# Substitutions in a minibinder against RusA

The target was the crossover junction endodeoxyribonuclease RusA from an uncultured Caudovirales phage.

Target sequence: MTSKTLTLQVPFPPSVNTYWGFQGSHRFLTSKAKEFKTNCAAVFLSSRHRGFGTDRLQVRIELYMPDRRVRDVDNYAKSLLDALCQAGVFDDDGQIDELTLVRKELWKGGKTIVHIQPMTCQQSITQA

Starting binder sequence: HRRRRRRRLRSYKETLTFRRDEDGDWSLVFAFFDSRNRRARRRFLRRAARIFRRLFRRRKRRQ

This is the structural model for those sequences.
Amino acid sequence: MTSKTLTLQVPFPPSVNTYWGFQGSHRFLTSKAKEFKTNCAAVFLSSRHRGFGTDRLQVRIELYMPDRRVRDVDNYAKSLLDALCQAGVFDDDGQIDELTLVRKELWKGGKTIVHIQPMTCQQSITQA
Amino acid sequence: HRRRRRRRLRSYKETLTFRRDEDGDWSLVFAFFDSRNRRARRRFLRRAARIFRRLFRRRKRRQ
């Protein structure tokens, strides 16, 4: 049953530039990142989904922007994927074979809808 | 004809799909941009190589 599509609504992620902080060459998680990770873990737990283990995955990330600032959708993907991995949704973001990033319309406070499913559900007629 | 700032911001949409093939190579297989937003298109073009580096560069795991 862990093969089912998982859909989660989580907060808008911190950008990669504010997810990790730096002290020289030392990288650490910011408090924004720790808070985001906690929220993602809570949402995943509430979903009652067992996670995907080591399955090959396709992931769709829909970002609802919190304001009118110019924001590049790719700046948020790694933060989100790190938080989901740490929450136990999957074991390593290297499992992802297809990634879709979508910029959606404004939403007050921002939000993220993420859809995850095994690649075996992609209905590929070839395995190439 | 005059543009309302709120309308311009809400019309900005973008979709990018990346797929890894059997050989492990990533490619951008789909891209959609709101054509009325030249700033977003220009930003995407400037960031194409960085997108791959940011999303797929992680190589710290060596066997």

None of these binders was made or tested; all structures and outcomes are computed predictions.

## 1. L9I+F18A+R19E

The thing to know about L9I+F18A+R19E is that it weakened the predicted interaction, so the starting design remained the baseline. R19, on the binder's first strand, had formed a salt bridge with target E98, and glutamate put two negative charges together instead. A18 kept the backbone hydrogen bond to target L99 but lacked the aromatic ring, while position 9 only grazed the target either way. Charge repulsion is a plausible cause, though it was not tested separately.

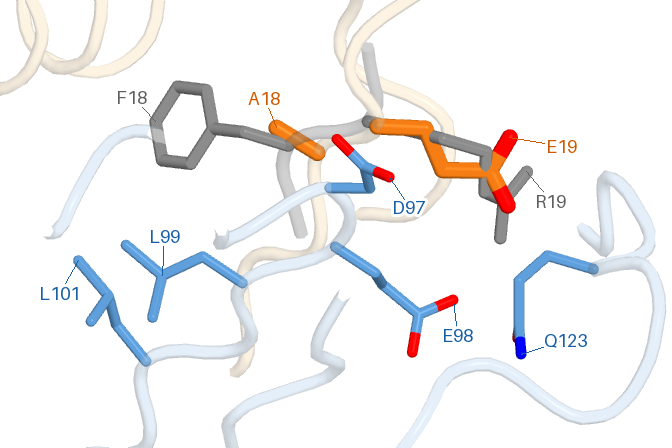
R19E and F18A near target E98, L99 and L101, with old side chains in gray, new ones in orange and target residues in blue. Dashes in these pictures mark polar contacts in a single prediction; the description keeps to bonds found in a majority of the models.

## 2. R10A+E14Q+T15V

For the binder in complex with the target, R10A+E14Q+T15V was predicted to enhance affinity, and it became the baseline. On the first strand, T15 had only brushed the target, whereas V15 packed against target V102. Valine keeps threonine's branched shape but swaps its hydroxyl for a methyl, which suits a nonpolar neighbor. Q14 retained the backbone hydrogen bond and packing with target R103, and position 10 made no lasting contact.

The pose also shifted: binder R54 gained a salt bridge to target D72, and binder R47 lost one to target D74. No single substitution can take the credit.

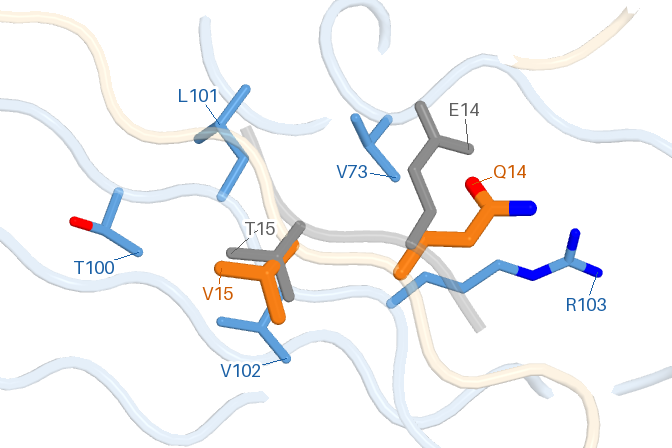
E14Q and T15V beside target T100, L101, V102 and R103.

## 3. L16F

Per the model, binding after L16F moved downward from the baseline, and leucine stayed. Both residues made the first strand's backbone hydrogen bond to target L101, and phenylalanine added packing against target V73. The contacts do not explain the loss, though the larger ring may have fitted poorly. An added contact need not be an improvement.

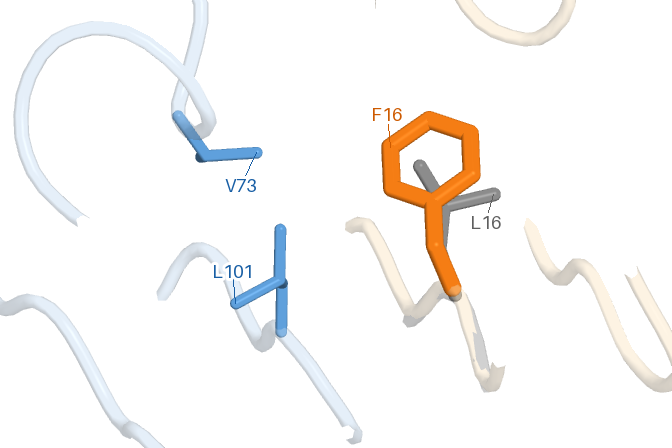
L16F near target V73 and L101.

## 4. Y12H

Y12H strengthened the predicted interaction and was carried forward. In the loop before the first strand, tyrosine had lightly touched target R68 and R103; the smaller histidine grazed only R103. Neighboring binder K13 gained packing on target V102 but also approached the like-charged target R60, and binder R47 stopped packing on target D72. These mixed changes offer no clear reason for the gain.

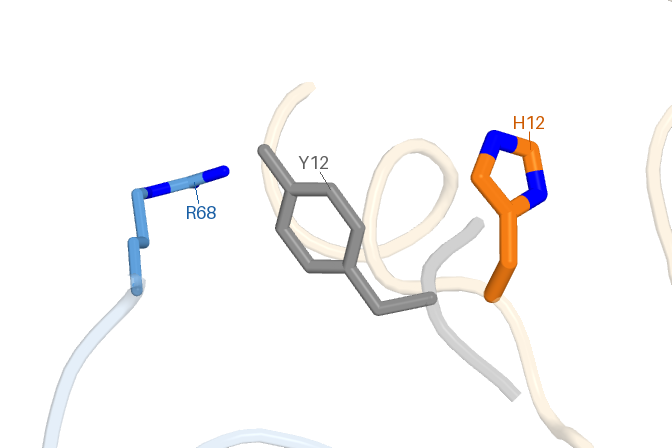
Y12H with target R68.

## 5. L16F

On the baseline containing H12, L16F was an affinity-reducing change in the prediction and was dropped. Phenylalanine again reached target V73 and kept the backbone bond to target L101. This time, binder F18 lost the packing on L101 that it had in the baseline. Side chains two positions apart share a face of a strand, so the new ring may have disturbed F18.

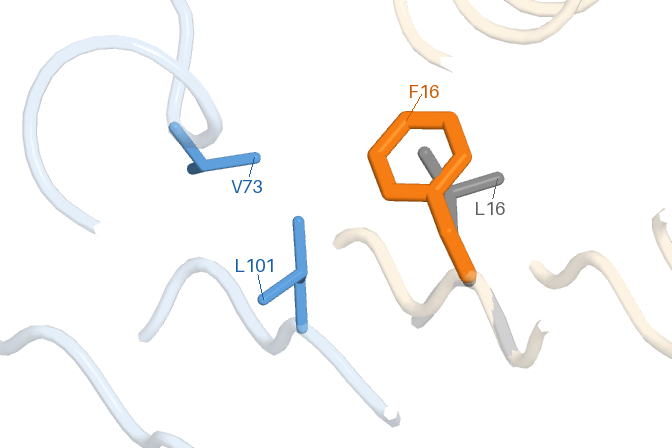
L16F beside target V73 and L101.

## 6. F30Y

Modelled binding after F30Y moved neither up nor down appreciably, and the baseline kept phenylalanine. On the binder's second strand, F30 had only a glancing contact with target A128, and Y30 had no stable one. An added hydroxyl probably mattered little at a position so loosely involved.

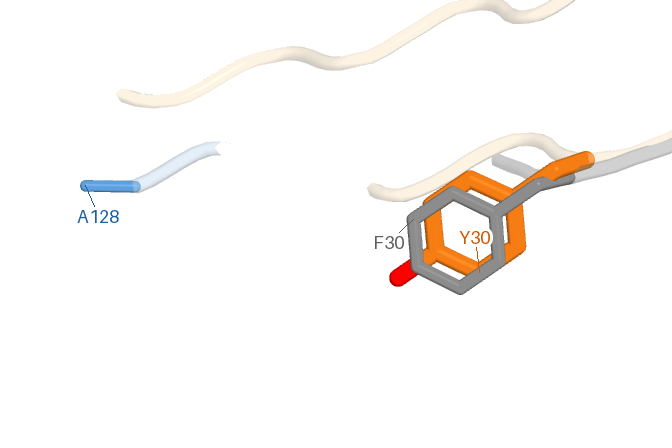
F30Y with target A128.

## 7. L16I+T17S+R54L

The main point about L16I+T17S+R54L is that it greatly weakened the predicted interaction, so it was discarded. R54, on the binder's second helix, had formed salt bridges with target D72 and D74 and a backbone hydrogen bond to target K78. Uncharged leucine merely skimmed D74 and K78. On the first strand, S17 kept the hydrogen bond to target T100 but packed there instead of on target E98. I16 kept its backbone bond, while binder F18 lost its packing on target L101. Removing a positive charge beside two aspartates probably hurt, but the strand substitutions could also account for the loss.

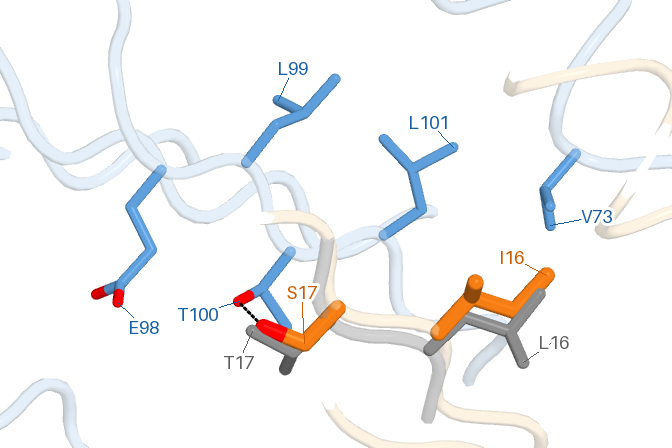
T17S and L16I near target V73, E98, T100 and L101.

## 8. L16I

On its own, L16I was a strongly affinity-reducing change in the modelled complex and was not kept. The backbone bond to target L101 survived, but the pose shifted. Binder F18 came off L101 and binder R54 lost its salt bridge to target D72, although binder R59 gained one to target D93. Isoleucine is the same size as leucine but branches closer to the backbone, which suggests that shape mattered here beyond hydrophobicity. This substitution alone may have been enough to sink the previous variant.

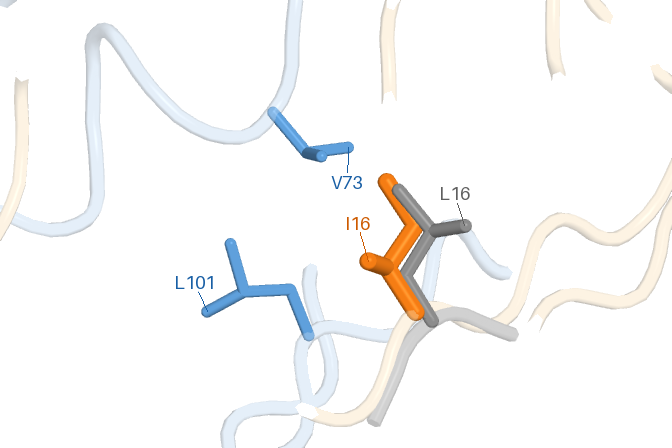
L16I next to target V73 and L101.

## 9. I51Y

Per the model, binding after I51Y fell far below the baseline, which stayed unchanged. Both side chains packed from the second helix against target D74. Elsewhere, binder F18 lost its packing on target L101, and binder K13 moved away from target V102 and R60. The bulky tyrosine may have crowded the interface and unsettled the strand.

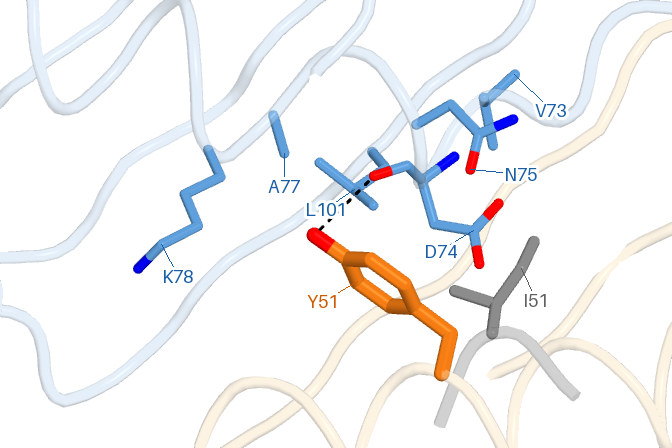
I51Y among target V73, D74, A77, K78 and L101.

## 10. R8H+Q14N+F18L

What matters about R8H+Q14N+F18L is that it severely weakened the predicted interaction and was set aside. In the baseline, Q14 had packed on target R103 and F18 on target L101, and both made backbone hydrogen bonds; R8, on the first helix, had no lasting contact. The variant could not be placed reliably on the target, so its contacts are unknown. Shrinking two interface side chains is a possible cause.

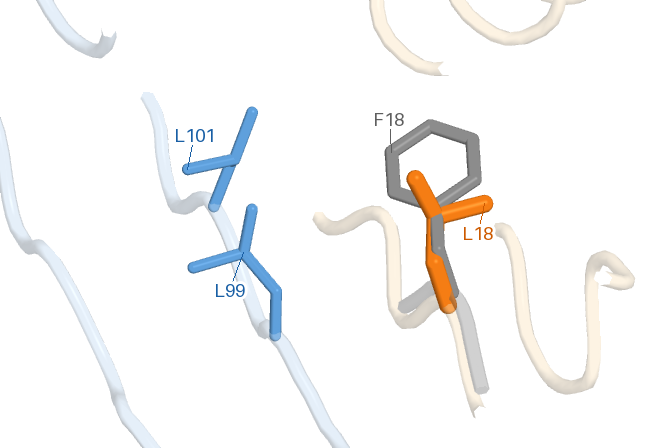
F18L with target L99 and L101.

## 11. S11N+K13W+R20S

For the complex, S11N+K13W+R20S was computed to reduce affinity, and the baseline stood. Despite lying near the like-charged target R56, the first strand's R20 had formed a salt bridge with target D97 and hydrogen bonds to the backbone of target G94 and I96. The short serine kept only the backbone bond and packing with D97. In the loop, W13 traded lysine's contacts for packing on target K104 and a hydrogen bond to target E105, while N11 made no stable contact. Losing arginine's reach and charge may have outweighed those additions.

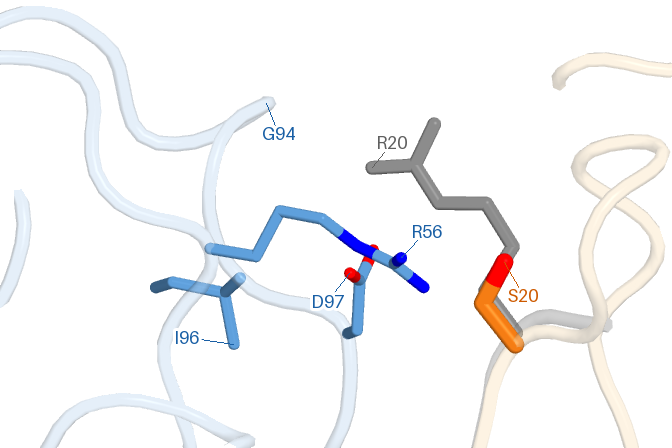
R20S near target R56, G94, I96 and D97.

## 12. H1S+K13I+R36D+R41Q

Predicted binding after H1S+K13I+R36D+R41Q moved upward, making this variant the baseline. K13 had packed on target V102 but sat near the positive target residues R60 and K104. Isoleucine removed those like-charge pairings and only lightly touched target V102 and R103. Positions 1, 36 and 41 had no persistent target contact before or after. Relief of local repulsion may have helped, as may the lower overall charge of this arginine-rich binder.

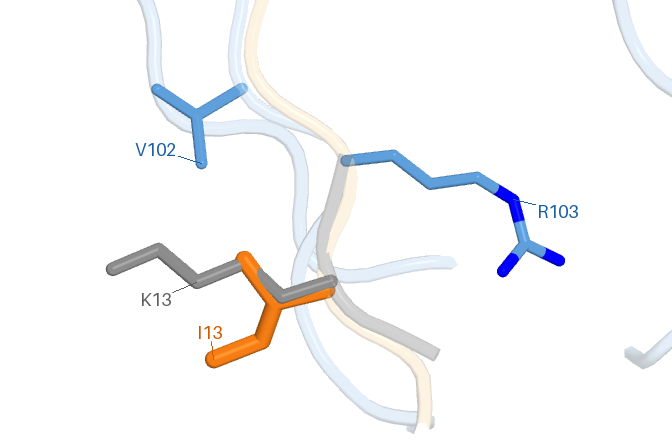
K13I beside target V102 and R103.

## 13. L9M+L16V+R19Q+R50Y

L9M+L16V+R19Q+R50Y sharply weakened the computed interaction and was rejected. Q19 replaced the salt bridge to target E98 with a hydrogen bond and packing. V16 kept its backbone bond and packed on target L101, but binder F18 lost its own packing there. Helix positions 9 and 50 made no steady contact either way. Valine branches as isoleucine does, so both its shape and the lost charge pair are suspects.

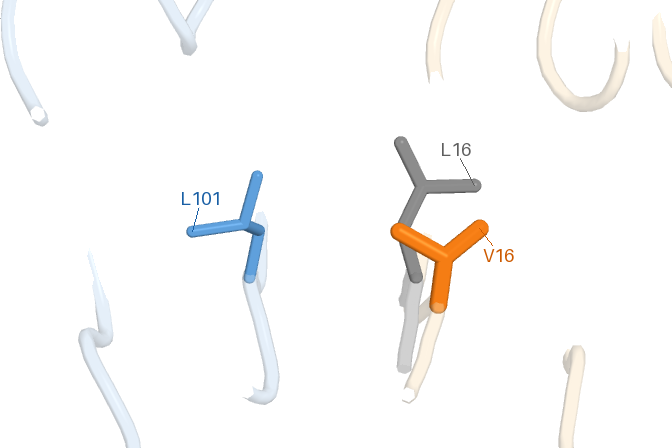
L16V against target L101.

## 14. L9F+L16F+L55I

In the modelled complex, L9F+L16F+L55I reduced affinity by a large margin and was not carried forward. On the second helix, L55 had rested against target D74 and K78, whereas I55 packed on target A77, L99 and L101. F16 reached target V73, and F9 found no stable partner. Despite the new nonpolar contacts, binder F18 lost its packing on L101 and binder R54 its salt bridge to target D72. L16F had been unfavorable alone, so the part played by L55I is uncertain.

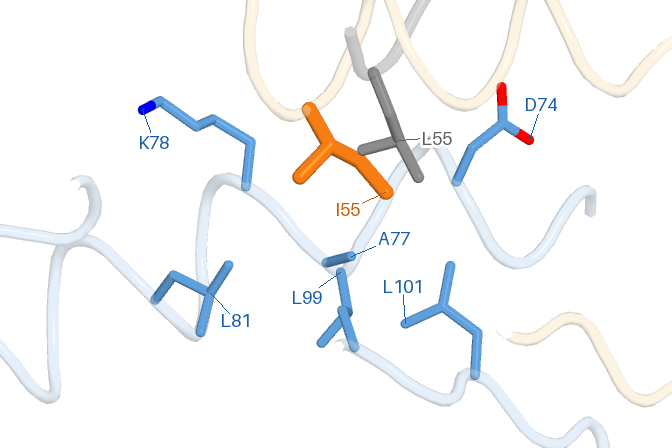
L55I among target D74, A77, K78, L99 and L101.

## 15. I13F+L16F+R50M+R54M

According to the model, binding after I13F+L16F+R50M+R54M moved steeply downward, leaving the baseline in place. Neutral M54 could not maintain the salt bridges to target D72 and D74. F16 kept its backbone bond, but binder F18 again stopped packing on target L101. F13 gained packing on target V102 and K104, and position 50 remained without a lasting contact. The added loop packing apparently could not offset the other changes.

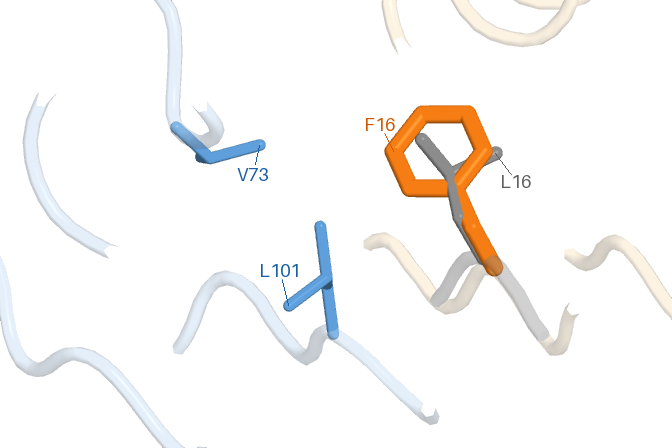
L16F with target V73 and L101.

## 16. L16V+R19K+R50E+F56Q

The thing to know about L16V+R19K+R50E+F56Q is that it greatly weakened the predicted interaction, so none of it was kept. K19 packed on target E98 without arginine's salt bridge, despite carrying the same charge. On the second helix, E50 brought a negative charge near target D74, and Q56 lost a faint contact with target L99. V16 held its backbone bond, but the pose shifted: binder R54 lost its salt bridges and binder F18 its packing on target L101. A new salt bridge from binder R47 to target D74 evidently did not compensate.

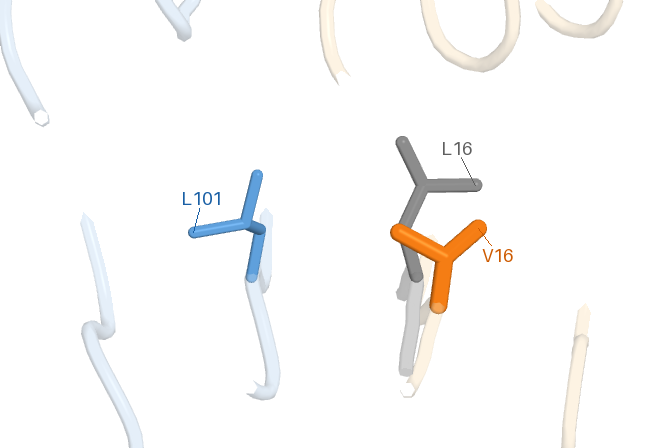
L16V beside target L101.

## The resulting design

The best design was variant 12, which accumulated H1S+R10A+Y12H+K13I+E14Q+T15V+R36D+R41Q. It was predicted to bind far better than the starting design, and its interface was modelled with confidence.

Final sequence: SRRRRRRRLASHIQVLTFRRDEDGDWSLVFAFFDSDNRRAQRRFLRRAARIFRRLFRRRKRRQ

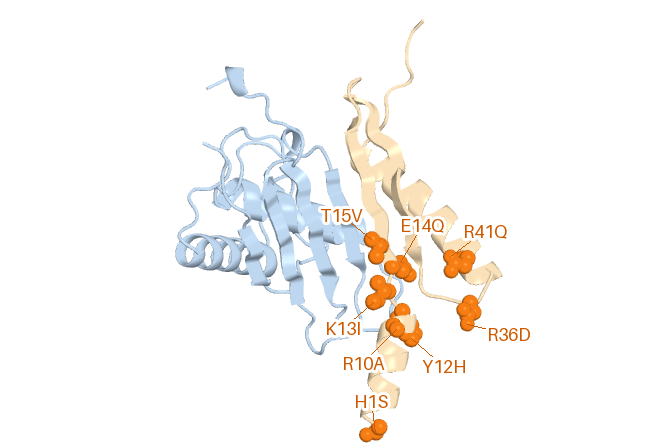
The final complex, with the target in pale blue, the binder in pale orange and side chains that differ from the start as orange spheres.

## What this target wants from a binder

The predictions favor a binder strand paired with the target's strand, with backbone hydrogen bonds from binder positions 14, 16, 18 and 20 to target R103, L101, L99 and D97, respectively. Along it, they favor a small nonpolar V15 against target V102, leucine at 16, T17 hydrogen bonding to target T100, and an aromatic F18 on target L101. Of these, only the preference at 16 was tested in isolation.

They also favor arginines facing the target's acidic residues: binder R19 at E98, R20 at D97, and R47 and R54 at the D72 and D74 patch. Aliphatic I51 and L55 seat the binder's second helix against target D74 and K78. In the binder loop, histidine was preferred to tyrosine at 12, and an uncharged residue at 13 may suit the basic target surface nearby.

The predictions argue against aromatic or beta-branched residues at 16, tyrosine at 51 and, on the evidence of combined variants, removing interface arginines or placing acids opposite target E98 and D74. Many poorer variants kept their backbone bonds and even added contacts while losing the packing of binder F18 on target L101, so that contact appears worth protecting.